User: A phenylalanine ends the target's chain and lies against the antibody's light chain. The target is a DUF5348 domain-containing protein from Bacillota, and the binder is an Fv.

Target: MHHVHQLVYCPSSKRWHAYEGENYCCPILAGDVICIRVQDRYFPARVERDTRWYLLIGDDKFVLHPKQKYDTILLF

Starting design: VH: EVQLQQSGAELVKPGSSVKISCKTSGDTFTFSDMNWVKQSHGKSLEWIGNIDLGSGDTRYNQKFKGKATLTVDKSSSTAYIQLNSLTSEDSAVYYCARWTYYADDDIHGLKIYWGQGTTLTVSS VL: DIVMTQSPASLSASVGDTVTITCRASEFIYKRFTWYQQKQGGSPQLLVYAASNLADAVPSRFSGSGSGTQFSLKINRLQPEDFGTYYCQHFFNSVQAFGGGTKLEIK

Computed backbone of the complex, before any changes:
Amino acid sequence: MHHVHQLVYCPSSKRWHAYEGENYCCPILAGDVICIRVQDRYFPARVERDTRWYLLIGDDKFVLHPKQKYDTILLF
Amino acid sequence: EVQLQQSGAELVKPGSSVKISCKTSGDTFTFSDMNWVKQSHGKSLEWIGNIDLGSGDTRYNQKFKGKATLTVDKSSSTAYIQLNSLTSEDSAVYYCARWTYYADDDIHGLKIYWGQGTTLTVSS
Amino acid sequence: DIVMTQSPASLSASVGDTVTITCRASEFIYKRFTWYQQKQGGSPQLLVYAASNLADAVPSRFSGSGSGTQFSLKINRLQPEDFGTYYCQHFFNSVQAFGGGTKLEIK
Repeated sequence: MHHVHQLVYCPSSKRWHAYEGENYCCPILAGDVICIRVQDRYFPARVERDTRWYLLIGDDKFVLHPKQKYDTILLF
Repeated sequence: EVQLQQSGAELVKPGSSVKISCKTSGDTFTFSDMNWVKQSHGKSLEWIGNIDLGSGDTRYNQKFKGKATLTVDKSSSTAYIQLNSLTSEDSAVYYCARWTYYADDDIHGLKIYWGQGTTLTVSS
Repeated sequence: DIVMTQSPASLSASVGDTVTITCRASEFIYKRFTWYQQKQGGSPQLLVYAASNLADAVPSRFSGSGSGTQFSLKINRLQPEDFGTYYCQHFFNSVQAFGGGTKLEIK
């Protein structure tokens, strides 16, 4: 059973948080590995932060935009 | 199936250095980290650090910074740990453990594969 | 640093028994948590990841549970091949640490 979570940026904590529907689950931490949905497929990604939050998918760097919501599956 | 083969046992003198290898077989480097773990005789496991097999990025337990250096040679599919300035406290079994993250259709998860261990004995 | 407190340190049980091993994290880690089995003379092997997901080929008599700070591994109908040492581990905030281990001895 794999539950889809939604990542939502919290401006006050300056961190991404995972929700299942309206239910809060946990904060996302730098170094976490998650599966991120791109179009109709999920890809493993490492969450990282320097001045901005981004995902590493292989060698590619994808900045997470604070106003966007992302579908994910937690690998933890 | 992924298999990890470590180099053989080492008997070395204090003050020297040693390099232990961990060769992976049977696949490409999909999204994977190689972790290194120390187990002193009759004691618990201690995480040393890991290396992203794709990017070469490393992370270390603070206790092992300066003691251990992790590298990977993609062309031979081999990860390495180098241990410097050896003392008797470094005598232990050293394991490599490959963490492989996957997503395929609706199947996703984490697989962890362990090497057989390499015994290091530091003796004067 | 997050400390993993694993108990009991050792446990003796008979074939057919049900046993439970516990691990407590000193801080909230959600489900960033694994269980390993190490048989004598062998390498550790993954049993459970993300607190409750059984690894491939692990018998269903093993089950993991917990979230946050409290975690348990339950073994039903203990078999002779289940003896060995069990370790918990967290992987929180780009760091990892193991519990002290639980040695399971079969009577």

How do they meet?

Advisor: That phenylalanine, target F76, touches light-chain Y30, R32, A50 and F91. The heavy chain covers a largely nonpolar target patch including V33, C35 and P44, and forms salt bridges with target R46 and E48. Numbering runs sequentially along each chain. All structures and binding effects here come from a model that predicts and scores interfaces, not from measurement. Each variant is compared with the template, the best design so far.

User: What does heavy-chain F31V do?

Advisor: The modelled interface improves, and this variant becomes the template. In CDR-H1, valine keeps phenylalanine's contacts with target V33, P44 and A45 but no longer reaches R46. A compact nonpolar side chain may fit this strand surface more easily.

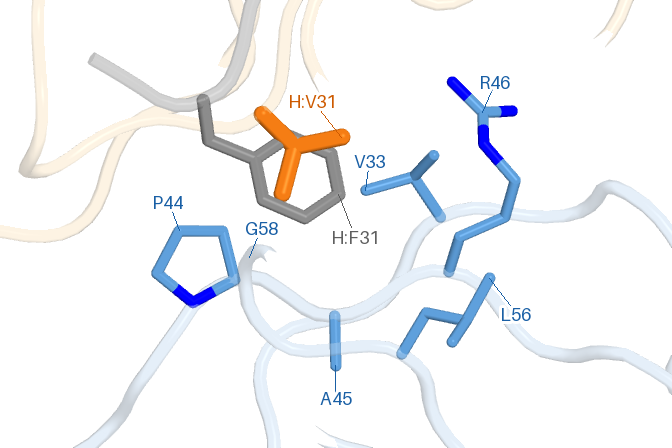
Heavy-chain F31V beside target V33, P44, A45 and R46, with the old side chain gray, the new one orange and target residues blue. Only one of the repeated predictions is pictured each time, with dashes for its possible hydrogen bonds; the description keeps to bonds found in a majority of the models.

User: And heavy-chain V31I with light-chain R32L?

Advisor: The pair is predicted to be severely damaging. In the template, light-chain R32 of CDR-L1 forms a salt bridge with target D32, hydrogen-bonds to the P27 backbone and rests against L29 and F76. Leucine cannot make those polar bonds, but the variant has no reliable placement, and the two edits' effects cannot be separated.

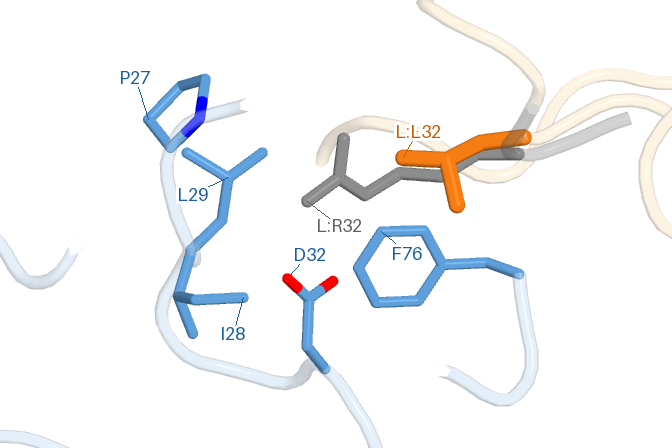
Light-chain R32L overlaid on the template's pose, near target P27, L29, D32 and F76.

User: What about heavy-chain G109S?

Advisor: The predicted effect is neutral, so the template stays. Like glycine, serine at this CDR-H3 position only grazes target L75, although nearby heavy-chain A103 picks up contacts with target C35 and Y42.

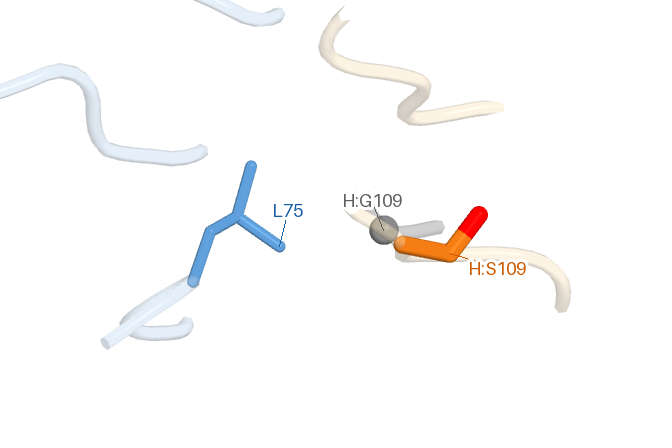
Heavy-chain G109S near target L75.

User: How does light-chain Y30L fare?

Advisor: It is inferior by the score. The CDR-L1 tyrosine lies against target C25, C26 and F76, while leucine loses C25. Light-chain K31 gains contact with target F76, but light-chain R32 loses its backbone hydrogen bond. The broad ring may help position this loop.

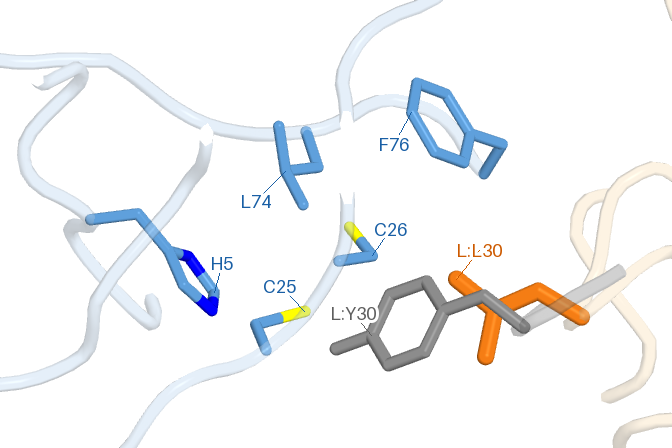
Light-chain Y30L beside target C25, C26 and F76.

User: And heavy-chain G109I?

Advisor: It is predicted to be tolerated, without benefit, and is not kept. Even isoleucine scarcely reaches target L75, suggesting that this position has little to grip.

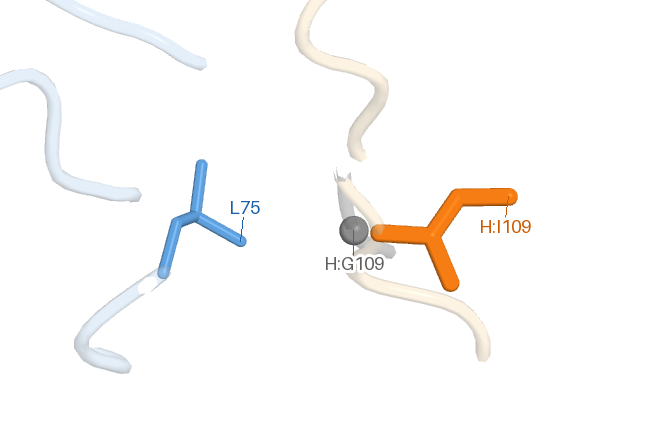
Heavy-chain G109I near target L75.

User: What happens with light-chain R32I?

Advisor: The predicted effect is strongly negative. No dependable pose emerges. Isoleucine has neither arginine's charge for target D32 nor its hydrogen-bond donors for the P27 backbone, which plausibly removes an anchor.

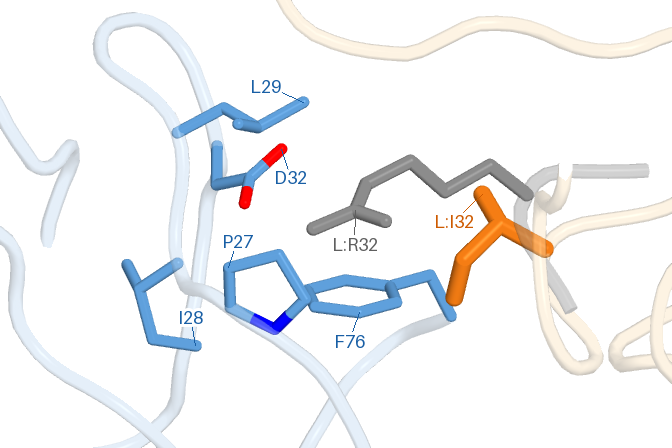
Light-chain R32I overlaid on the template's pose, near target P27, L29, D32 and F76.

User: Heavy-chain Y102K together with light-chain R32F?

Advisor: This variant is far inferior by the score. The model cannot place it with confidence. In the template, heavy-chain Y102 of CDR-H3 only brushes target C35 and P44, so losing the arginine's bonds is the likelier cause, though neither edit is isolated.

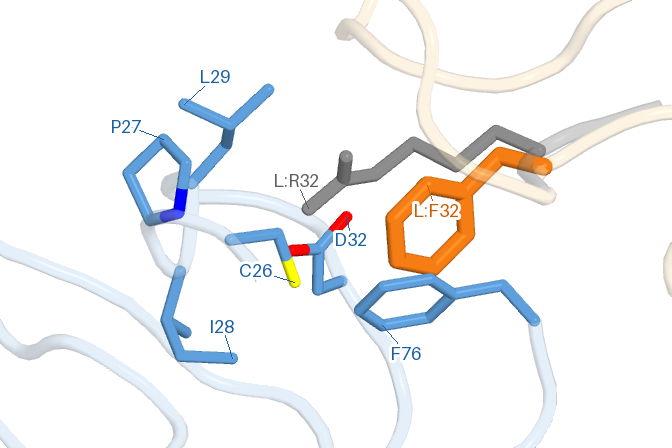
Light-chain R32F overlaid on the template's pose, near target P27, L29, D32 and F76.

User: What does heavy-chain Y101I do?

Advisor: The modelled interface deteriorates. Isoleucine keeps this CDR-H3 tyrosine's contacts with target V33 and L75 and adds P44, while light-chain Y49 gains a hydrogen bond to target H2. However, light-chain F91 leaves target F76, and light-chain S94 loses its bond to the target A30 backbone. The tyrosine may help seat both chains.

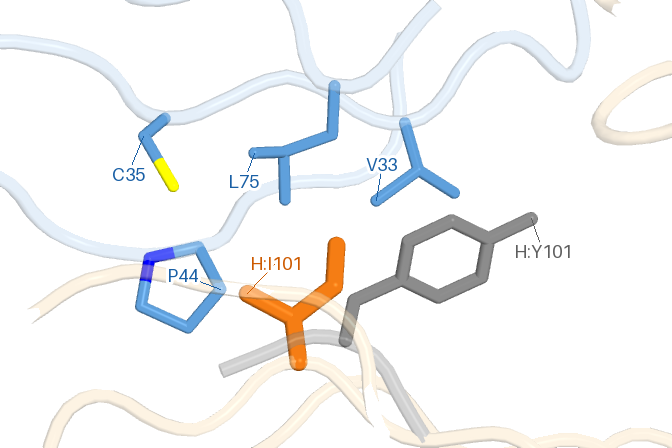
Heavy-chain Y101I among target V33, P44 and L75.

User: And heavy-chain G109S with light-chain F92Y?

Advisor: The pair is predicted to be advantageous, and both edits enter the template. Either ring in CDR-L3 rests on target L29, and the serine still skims target L75. Heavy-chain A103 gains target C35 and Y42, as it does with the neutral G109S alone. That points to the tyrosine, alone or with the serine, though the contacts do not explain why.

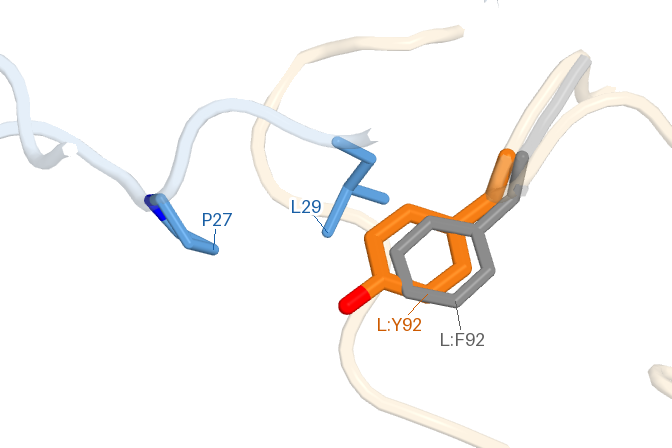
Light-chain F92Y beside target P27 and L29.

User: What about heavy-chain H108F?

Advisor: It is superior by the score and is carried forward. This CDR-H3 position still touches target H2, C35, Y42 and I73, although its backbone hydrogen bond to H2 disappears. Heavy-chain Y101 adds target P44, and a close approach between the positive charges of heavy-chain R59 and target R46 is relieved. A less polar ring probably suits this mostly hydrophobic patch.

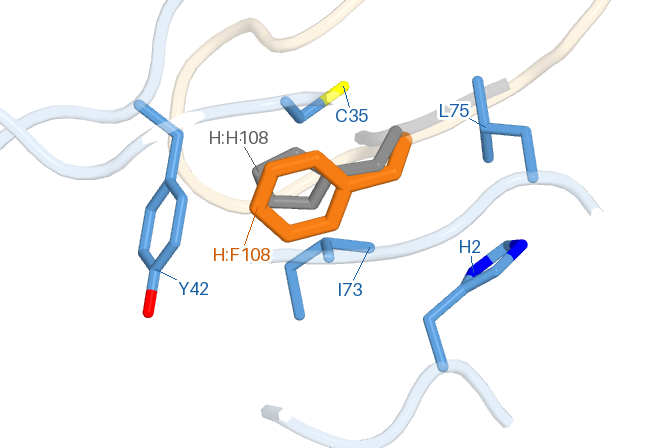
Heavy-chain H108F among target H2, C35, Y42 and I73.

User: How about light-chain Y30D with light-chain Y49E?

Advisor: The modelled interface deteriorates sharply. Light-chain Y30 now lies on target C26 and P27, and aspartate retains only C26. In the framework, glutamate loses tyrosine's hydrogen bond to target H2 and hardly reaches L75. Light-chain N93 also leaves target L29. New salt bridges from heavy-chain R59 and K74 to target E48 and D59 do not compensate. Acids seem poor substitutes for these rings, but either edit could be responsible.

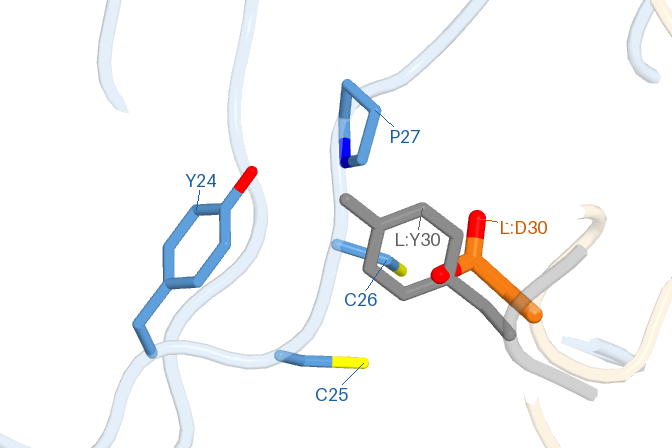
Light-chain Y30D beside target C25, C26 and P27.

User: Heavy-chain F108I with light-chain R32I?

Advisor: Together they are predicted to be very damaging. The heavy-chain isoleucine touches target C35 and L75, giving up H2, Y42 and I73, while the light-chain isoleucine merely grazes target F76. The binder shifts, light-chain A50 and F91 lose that same residue, and light-chain Y49 loses its hydrogen bond. R32I is highly damaging alone in an earlier template, so the share of F108I is unknown.

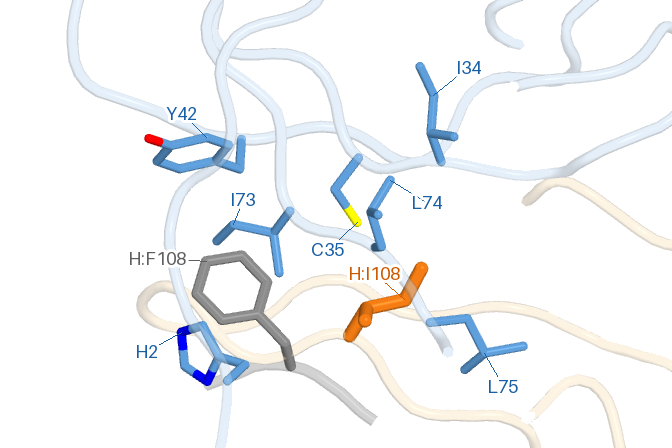
Heavy-chain F108I among target C35, Y42, I73 and L75.

User: What happens with heavy-chain Y101R?

Advisor: The predicted effect is large and negative. Arginine keeps target V33 and L75 and even hydrogen-bonds to the L75 backbone, but loses P44. Heavy-chain R59 again approaches target R46. Placing a charge on this nonpolar surface probably costs more than the new bond returns.

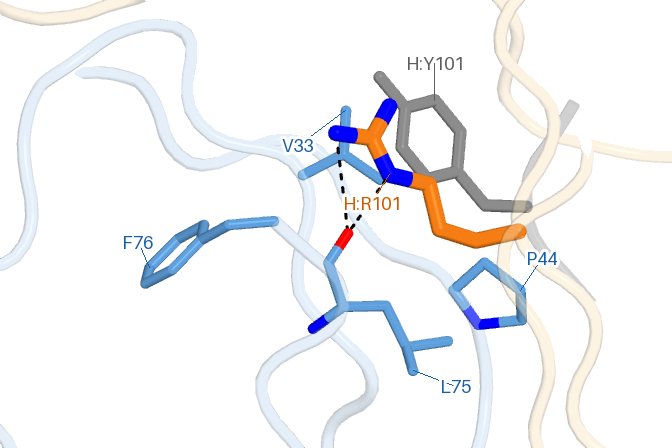
Heavy-chain Y101R beside target V33, P44 and L75.

User: And light-chain F91V?

Advisor: It is inferior by the score. Phenylalanine in CDR-L3 meets target F76, whereas valine, apparently too short, makes no lasting contact. The hydrogen bond from light-chain S94 to target A30 also goes.

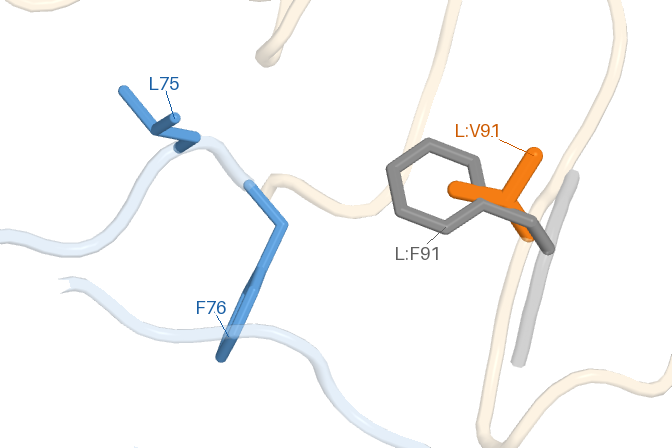
Light-chain F91V near target L75 and F76.

User: What does heavy-chain D52Q do?

Advisor: It is predicted to be tolerated, with no gain, and the template stands. In CDR-H2, a salt bridge to target R46 becomes simple packing against it, suggesting that this charge is dispensable.

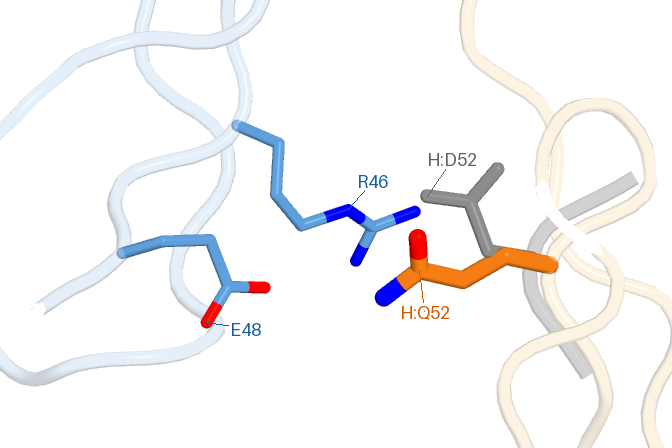
Heavy-chain D52Q near target R46 and E48.

User: What about light-chain R32L by itself?

Advisor: The modelled interface deteriorates greatly. Leucine keeps target F76 but loses L29, the D32 salt bridge and the P27 hydrogen bond. The heavy chain adjusts too: its A103 leaves target C35, and its F108 trades target Y42 for L75. Nonpolar contact alone appears unable to replace arginine.

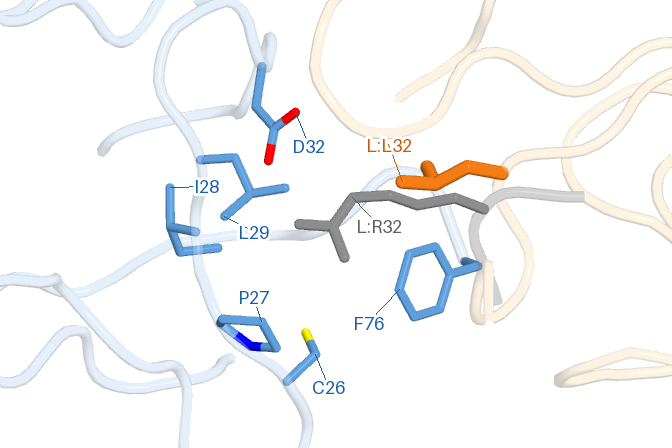
Light-chain R32L among target P27, L29, D32 and F76.

User: And heavy-chain F108Y?

Advisor: It is about level by the score, so phenylalanine stays. Tyrosine covers the same target H2, C35, Y42 and I73. Changes elsewhere may cancel: heavy-chain R59 pairs with target E48 but nears R46, light-chain K31 gains target F76, and light-chain Y49 loses its bond to target H2.

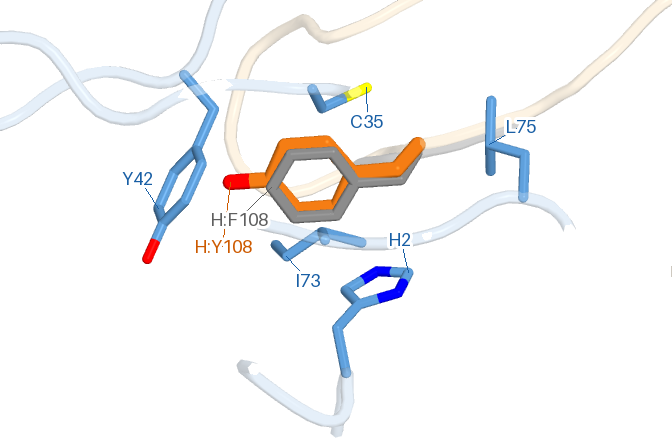
Heavy-chain F108Y among target H2, C35, Y42 and I73.

User: Which design comes out best, and what does this target want?

Advisor: The best carries heavy-chain F31V, H108F and G109S with light-chain F92Y. It is far superior to the start by the score, and its interface is predicted with confidence.

Final design: VH: EVQLQQSGAELVKPGSSVKISCKTSGDTFTVSDMNWVKQSHGKSLEWIGNIDLGSGDTRYNQKFKGKATLTVDKSSSTAYIQLNSLTSEDSAVYYCARWTYYADDDIFSLKIYWGQGTTLTVSS VL: DIVMTQSPASLSASVGDTVTITCRASEFIYKRFTWYQQKQGGSPQLLVYAASNLADAVPSRFSGSGSGTQFSLKINRLQPEDFGTYYCQHFYNSVQAFGGGTKLEIK

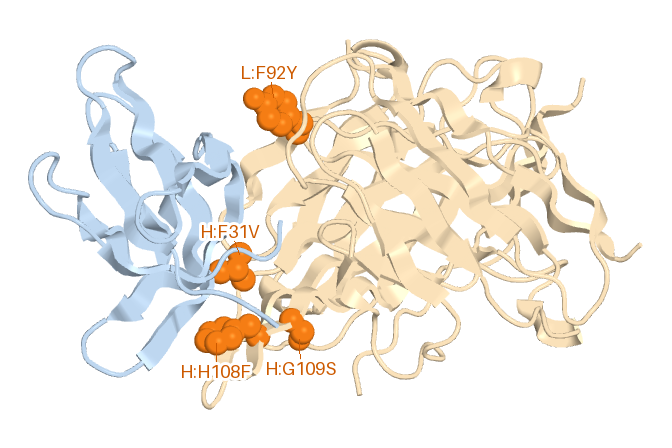
The final complex, with the target pale blue, the binder pale orange and side chains that differ from the start as orange spheres.

On the light chain, the predictions most clearly favor arginine at 32, bonding to target D32 and the P27 backbone while lying on L29 and F76. Around it they favor aromatic rings: tyrosine at 30 on target C26, phenylalanine at 91 on target F76, and probably tyrosine at 92 on target L29.

On the heavy chain, they favor compact valine at 31, tyrosine at 101 across target V33, P44 and L75, and phenylalanine or tyrosine at 108 against target C35, Y42 and I73. Heavy-chain D33 and D52 pair with target R46, though glutamine serves at 52, and heavy-chain 109 accepts glycine, serine or isoleucine.

They disfavor nonpolar replacements for light-chain R32, a positive charge at heavy-chain 101, and aliphatic side chains in place of the rings at light-chain 30, light-chain 91 and heavy-chain 101.